# Interface swaps in a minibinder against a PfkB domain protein

The target is the carbohydrate kinase PfkB domain-containing protein of Tessaracoccus defluvii.

Target sequence: MGFVEPDGERTFVTSPGVEQTLTDADFGLIDWTGGDSLYVSGYDLLYPETGPAVAALLDRYRPATLLVDPGPLVAEVPADLLDRVLAVTDVLSLNERELRILGEDDTGGRLRLLDRLPETGAVVARVGAEGAWLHRRGRAPELIPSLPVTVVDSTGAGDAHAGALLAGLAGGLELPEAVRLANAAGALAVTRAGSATGPTSAELAAALG

Starting minibinder: SSELTAERVGDFVLVSSPNDRVGFVLAYPDPDADVRIASETDNRVTLEFPDRTVVIHFRNGSSLIRIRR

Co-folded model of the target and the binder:
């Protein structure tokens, strides 16, 4: 029996007989040559098998870029597992609520969270309609504005943002430009009803001018 | 059991699971890019773009996403 929340039973404990998530054996079948960029979510870190498997992978493999989005359940990620992953994270992307959970209450100020990343690591602090703050050691925090949009459904905005950010970085964009692309993707995603989907390339190109 | 599926929606690829809706949106800034599903297995989807390959590893709601140039 796992932790009991105030509202009842634990909701994400994996037990024997439950469908298997990704394991170290799954990762062992992959040819890990240099040059790959990786995306890991905090949801993946919560799975009893997958979380430790990701940490073990990162002990033996250094991706070209590691992008992590801890997600809304970051407080539930085991602290030692989170520390191991953050120590090799190139870009940590999260919203204001997740940042506060990690002990930061001034999104545009100096973030102590940077000390948990590699010296070259960056934090992208998403602030909704205002865009995102880009934090890097030795540089003043930089607000990168988002597009003005009418929000219809914010579901999936974070996924669209993360996908565009990873694609931009893997494509060789400098980090501020990759964040501008990610902001645009997230903004266009919230203008749609229903399940989270990103904009078409034509929509994105038009929005960016 | 659930299978992860990949579907092209405009210039993006939506990855989803029938039991857990796992959303993944890959923005590609070239509107003329030809994107195709190169291969698909029970635990892997490989997407080919003109200048990169995206490999999505998945199992029952968990995922790991790789981009290789």
């Amino acid at each position: 029996m796992g932790f009991v929340e105030p509202d009842g039973e634990r909701t994400f404990v994996t037990s024997p007989g439950v469908e298997q998530t990704l394991t170290d054996a799954d990762f062992g079948l992959i040819d890990w040559t240099g040059g790959d960029s990786l995306y890991v979510s905090g949801y993946d870190l919560l799975y009893p098998e997958t979380g430790p498997a990701v940490a073990a992978l990162l002990d033996r493999y250094r991706p070209a870029t590691l992008l992590v989005d801890p997600g809304p359940l970051v407080a539930e990620v085991p602290a030692d597992l989170l520390d191991r992953v953050l120590a090799v994270t190139d870009v940590l992307s999260l919203n204001e609520r997740e940042l506060r959970i990690l002990g930061e209450d001034d999104t545009g100020g100096r973030l102590r969270l940077l000390d948990r990343l590699p010296e070259t690591g960056a934090v992208v602090a998403r602030v909704g309609a205002e865009g995102a703050w880009l934090h890097r050691r030795g540089r003043a925090p930089e607000l990168i504005p988002s597009l003005p949009v009418t929000v219809v459904d914010s579901t999936g905005a974070g996924d669209a943002h993360a996908g565009a950010l990873l694609a931009g970085l893997a494509g060789g964009l400098e980090l501020p430009e990759a964040v501008r692309l990610a902001n645009a993707a997230g903004a266009l995603a919230v203008t749609r009803a229903g399940s989270a989907t990103g904009p078409t390339s034509a929509e994105l190109a038009a929005a960016l001018g | 059991s659930s299978e992860l599926t990949a579907e092209r929606v405009g210039d993006f690829v939506l990855v989803s699971s029938p039991n857990d809706r796992v959303g993944f949106v890959l923005a590609y800034p070239d509107p003329d890019a030809d994107v195709r599903i190169a291969s698909e297995t029970d635990n892997r989807v490989t997407l080919e773009f003109p200048d990169r390959t995206v490999v999505i590893h998945f199992r029952n709601g968990s995922s790991l996403i790789r981009i290789r140039r």

All structures and binding outcomes described here are computed predictions rather than measurements.

## The terminal strand and the contacts beyond it

Variant 1 makes the swaps S62G and I67V, and predicted binding is far weaker than for the starting design, which serves as the reference. Both positions lie in the binder's last strand. S62 hydrogen-bonds to the backbone of target L22, while I67 pairs with target S37 and rests against L166 and A170. The variant cannot be placed reliably, and trimming either side chain may loosen the strand.

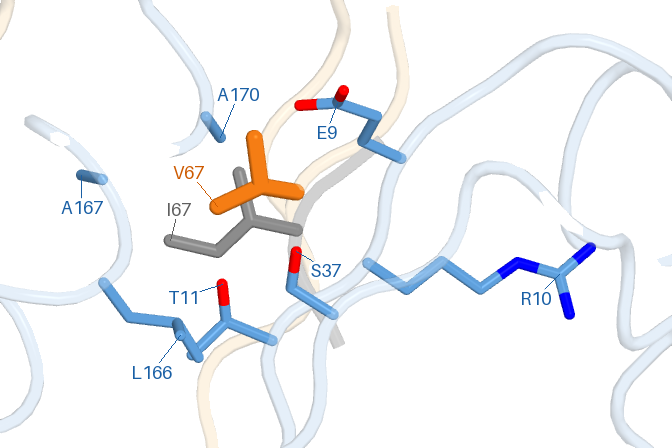
I67V near target S37, L166 and A170, with the old side chain in gray, the new one in orange and target residues in blue. Dashes in these pictures mark polar contacts in a single prediction; the description keeps to bonds found in a majority of the models.

Variant 2 combines F12L with I67F and also weakens predicted binding greatly. In the reference, binder F12, on the second strand, lies against target G198, P199 and T200. Leucine may cover that patch poorly, or a ring at position 67 may crowd the target helix, but no dependable pose emerges to distinguish these explanations.

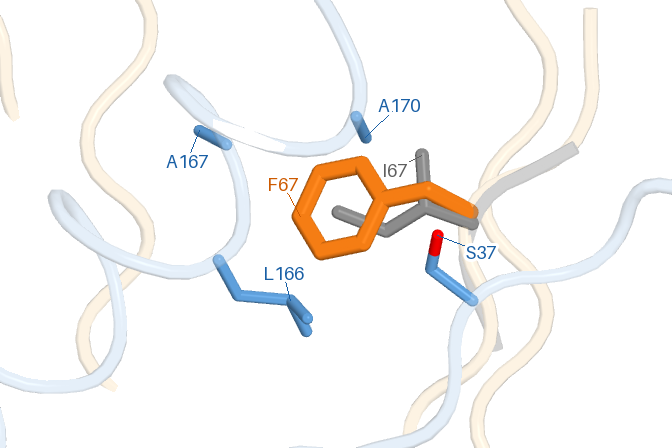
I67F beside target L166, A167 and A170, with the variant laid onto the reference pose.

With F12L and R52G, variant 3 is again predicted to bind far more weakly. Glycine removes the sixth-strand side chain that hydrogen-bonds to the backbone of target A167, and the binder's placement becomes uncertain. The recurrence of F12L suggests that the aromatic ring matters, although that swap is never tested alone.

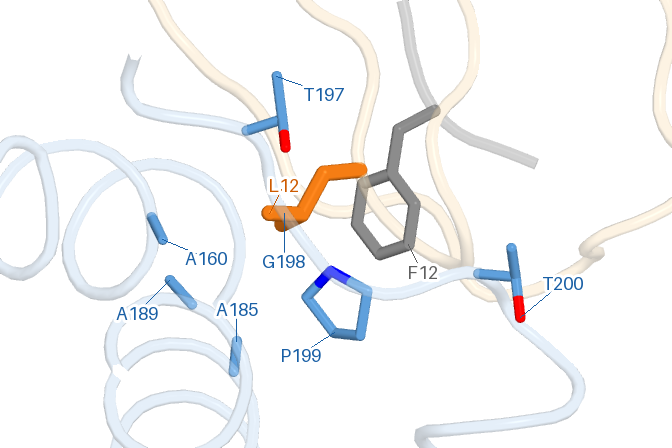
F12L near target G198, P199 and T200, with the variant superimposed on the reference pose.

Variant 4 introduces G23K and S63K, and predicted binding is stronger. Binder K23, in a loop, only grazes target T155, G156, D159 and A160, while position 63 keeps its backbone hydrogen bond to target D44. Elsewhere, binder F12 gains target L204, and binder V25 pairs with the backbone of target A164 and meets A185. Added positive charge plausibly suits the nearby aspartates, though neither lysine can be credited separately. Both enter the reference.

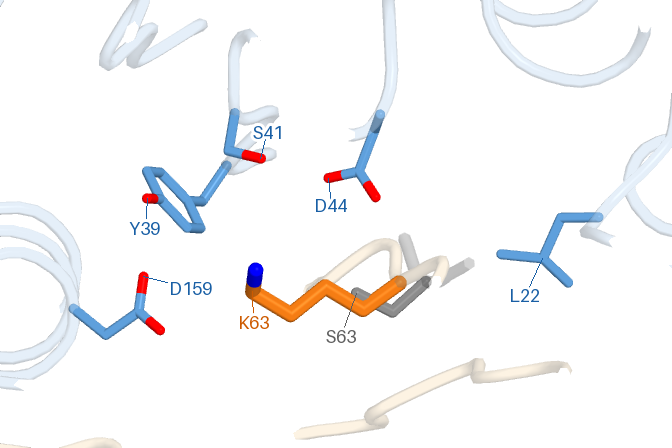
S63K among target Y39, S41, D44 and D159.

Variant 5, carrying R59K and R68A, leaves predicted binding essentially unchanged. Binder K59 preserves the salt bridge to target D26 and the packing along Q20, T21 and L22, so lysine appears an adequate substitute. Binder A68 gives up a salt bridge to target D36 and a hydrogen bond to D31, which suggests that these are dispensable here. Neither swap is kept.

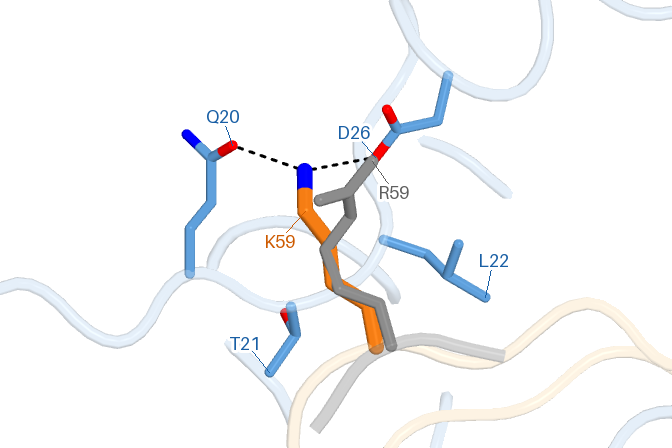
R59K alongside target Q20, T21, L22 and D26.

## The turn before the terminal strand

Variant 6 pairs G61F with K63S, and predicted binding falls sharply. Binder G61 sits in the turn, lightly brushing target D44 and Y47, and the variant has no trustworthy pose. Because the starting design accommodates serine at 63, suspicion falls more on phenylalanine, which may be too bulky or may disfavor a backbone shape available to glycine.

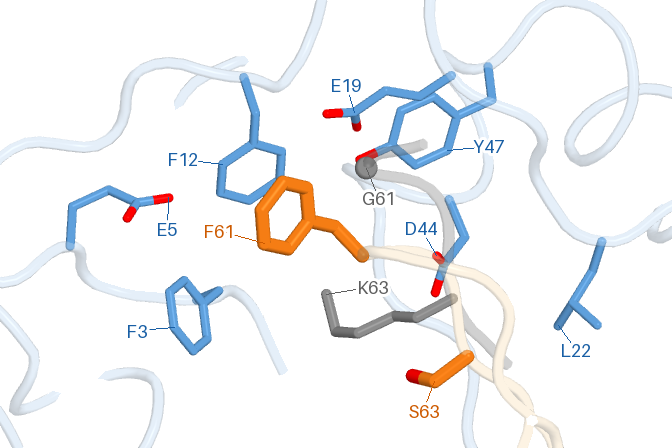
G61F and K63S near target E19, L22, D44 and Y47.

The swaps R52Q and N60L give variant 7 much weaker predicted binding. In the reference, binder R52 and N60 hydrogen-bond to the target backbone at A167 and Q20, respectively. Glutamine has less reach than arginine, and a leucine side chain cannot hydrogen-bond. Either link may be lost, but the modelled complex is too uncertain to show which.

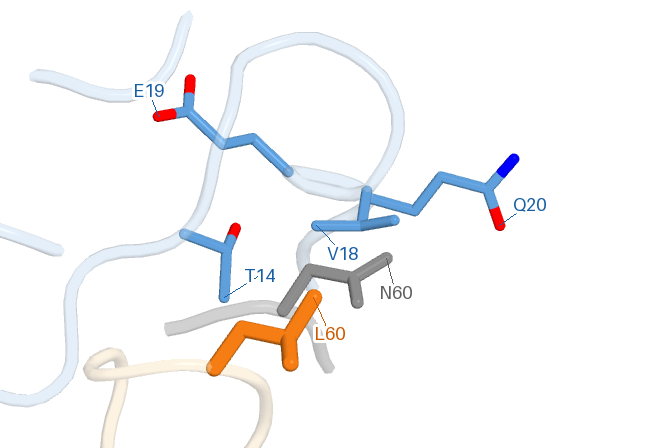
N60L beside target V18, E19 and Q20.

## The third strand and its preceding loop

In variant 8, F24L and A27G weaken predicted binding. Binder F24, in the loop, lies against target Y39 and G163, whereas leucine only skims D159. On the third strand, glycine reduces the packing of binder A27 against target L181 to a faint contact. Both swaps remove nonpolar surface, which probably loosens the fit.

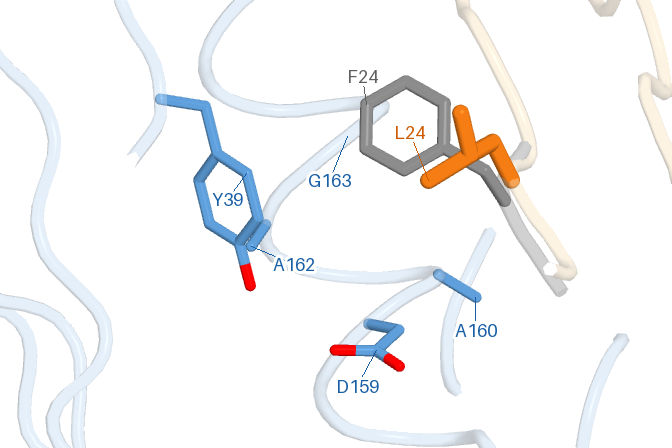
F24L near target Y39, D159 and G163.

Variant 9 carries D20T and A27S and is likewise predicted to bind more weakly. Binder position 20 has no persistent target contact with either residue, while position 27 trades target L181 for A164. A hydroxyl may suit this nonpolar surface less well than alanine's methyl group, though an indirect effect of D20T remains possible.

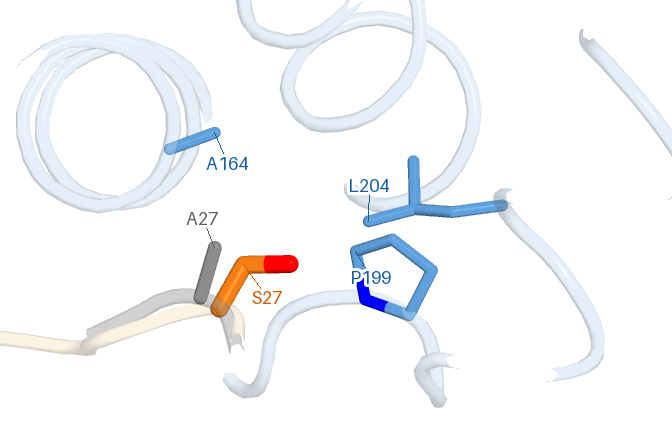
A27S near target A164, P199 and L204, with the old binder laid onto the new pose.

Variant 10 changes the loop through V22N and K23R, and predicted binding strengthens. The binder shifts, and R23 settles against target A196 and T197 and hydrogen-bonds to the backbone of G198, where lysine makes only glancing contacts elsewhere. Binder P29 also gains target L181, while position 22 stays without a steady partner. Arginine's broad hydrogen-bonding group may favor this arrangement, or asparagine may reshape the loop. This variant becomes the reference.

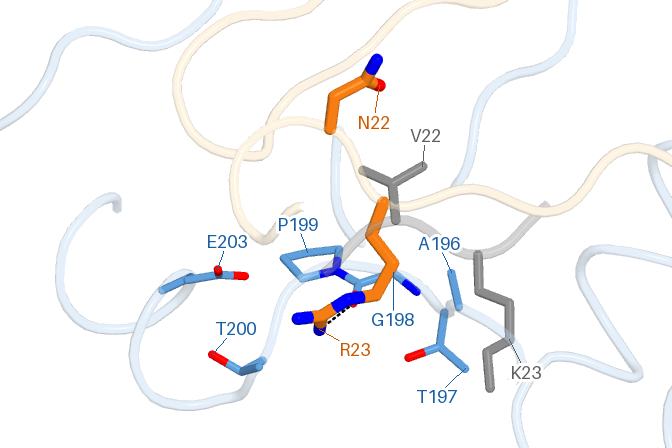
V22N and K23R near target A196, T197 and G198, with the old binder superimposed on the new pose.

Variant 11 makes the swaps Y28F and F58Y, with stronger predicted binding as the result. Binder F28 lies against target G163, where tyrosine has no stable contact, perhaps because a ring without a hydroxyl is easier to bury. Binder position 58 only brushes target L22 before and after. The pose moves again, bringing binder N22 against target Y43 and into a hydrogen bond with Y47, so the gain may be spread over several sites. Both swaps are carried forward.

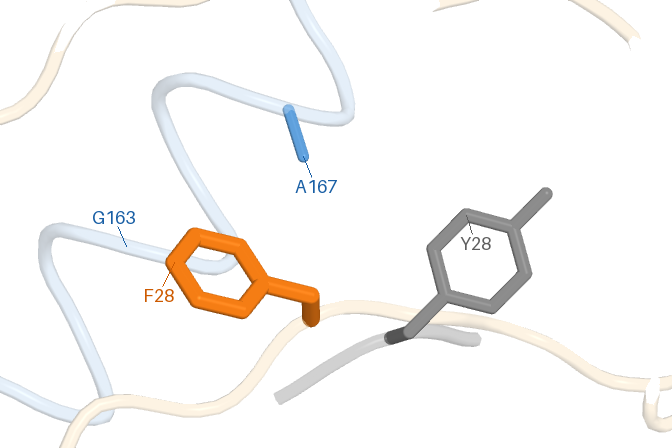
Y28F facing target G163 and A167.

## Loop and strand contacts across the interface

For variant 12, with V25D and S62M, predicted binding is weaker. Binder D25 keeps its backbone pairing with target A160 and adds a salt bridge to R192. Binder M62 retains serine's neighbors but lacks its hydrogen bond to target L22, and in the shifted pose binder N22 leaves target Y43 and Y47. These losses, or the cost of burying an aspartate, may outweigh the new salt bridge.

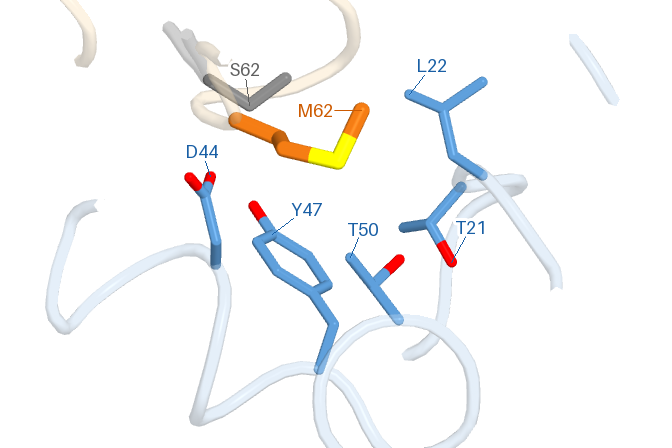
S62M among target T21, L22, D44, Y47 and T50.

Variant 13 combines F28Y with N60Q and shows a large drop in predicted binding. The restored tyrosine loses contact with target G163. Binder Q60 still lies along target E19 and Q20 but no longer hydrogen-bonds to the Q20 backbone, possibly because its amide sits too far out. As the pose changes, binder N22 and L26 also lose their target tyrosine partners. The two swaps' effects cannot be separated.

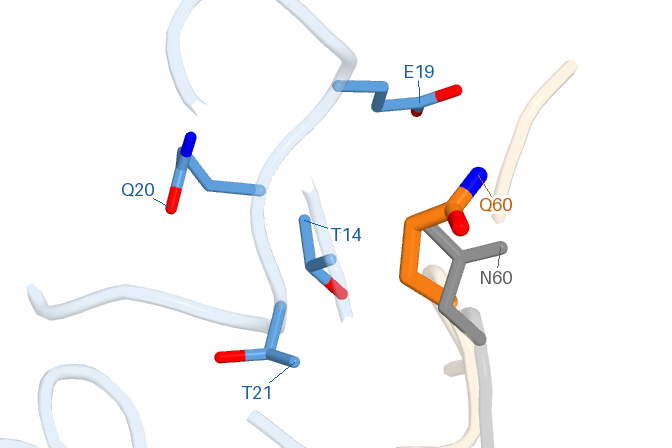
N60Q beside target E19, Q20 and T21.

R23G and I37V, in variant 14, make little difference to predicted binding. In the reference, binder R23 now forms a salt bridge with target D153, touches T155 and hydrogen-bonds to G194, while binder I37, on the fourth strand, meets target L208. All these interactions disappear, so the contacts do not explain the outcome. The reference is retained.

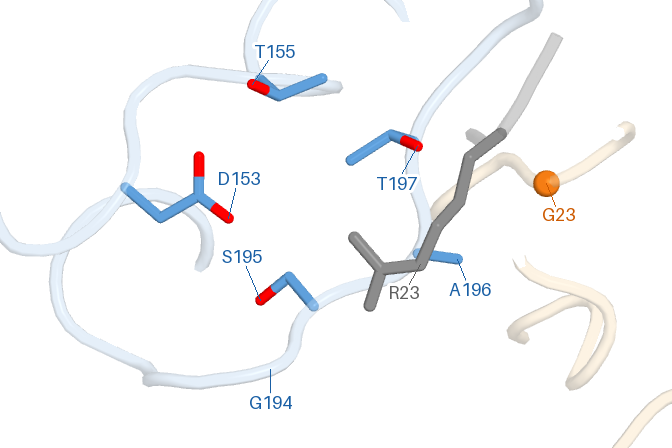
R23G near target D153, T155 and G194.

Variant 15 introduces N22I and K63T, and predicted binding is far weaker. Binder I22 loses asparagine's contacts with target Y43 and Y47. Binder T63 adds a hydrogen bond to target D44 but cannot replace the salt bridge that lysine makes to D159 in the current reference. The pose shifts, consistent with one or both of these polar side chains helping to hold it.

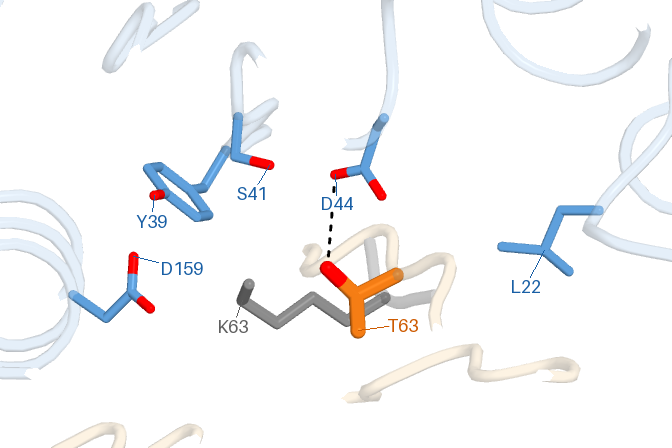
K63T among target Y39, S41, D44 and D159.

## The interface as a whole

The best design is variant 11, which differs from the start by V22N, G23R, Y28F, F58Y and S63K. Its predicted binding is far stronger than that of the starting design, and its interface is modelled with confidence.

Final sequence: SSELTAERVGDFVLVSSPNDRNRFVLAFPDPDADVRIASETDNRVTLEFPDRTVVIHYRNGSKLIRIRR

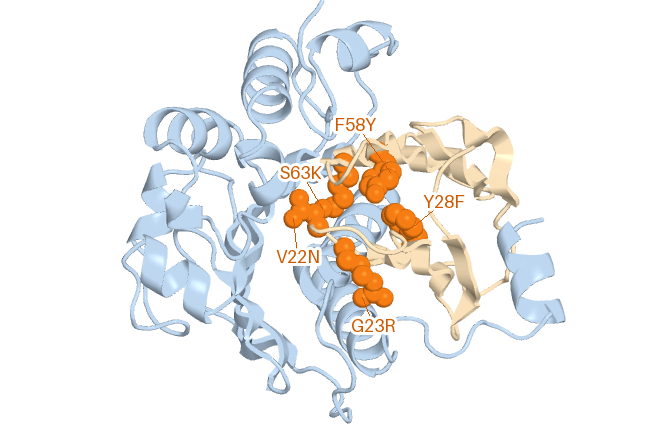
The final complex, with the target in pale blue, the binder in pale orange and side chains that differ from the start as orange spheres.

The predictions favor a binder anchored through its backbone, with I65 and I67 pairing with target Y39 and S37, and binder V25 and A27 bonding to target A160 and A164. Around this frame they favor nonpolar side chains against the target helices: phenylalanine at binder positions 12, 24 and 28, alanine at 27 and isoleucine at 67. The preferred polar residues are asparagine at 22 for target Y43 and Y47, asparagine at 60 and serine at 62 for the target backbone at Q20 and L22, and lysine at 63 for target D159. Either arginine or lysine at 59 appears to serve target D26, whereas the salt bridges from binder R23 and R68 seem less essential.

Because the swaps come in pairs, each of these preferences is an inference. With that limit, the predictions argue against resizing the nonpolar anchors, placing bulk at binder G61, putting an acid at 25, or replacing the hydrogen-bonding residues at 22, 60 and 62 with hydrophobic or longer side chains.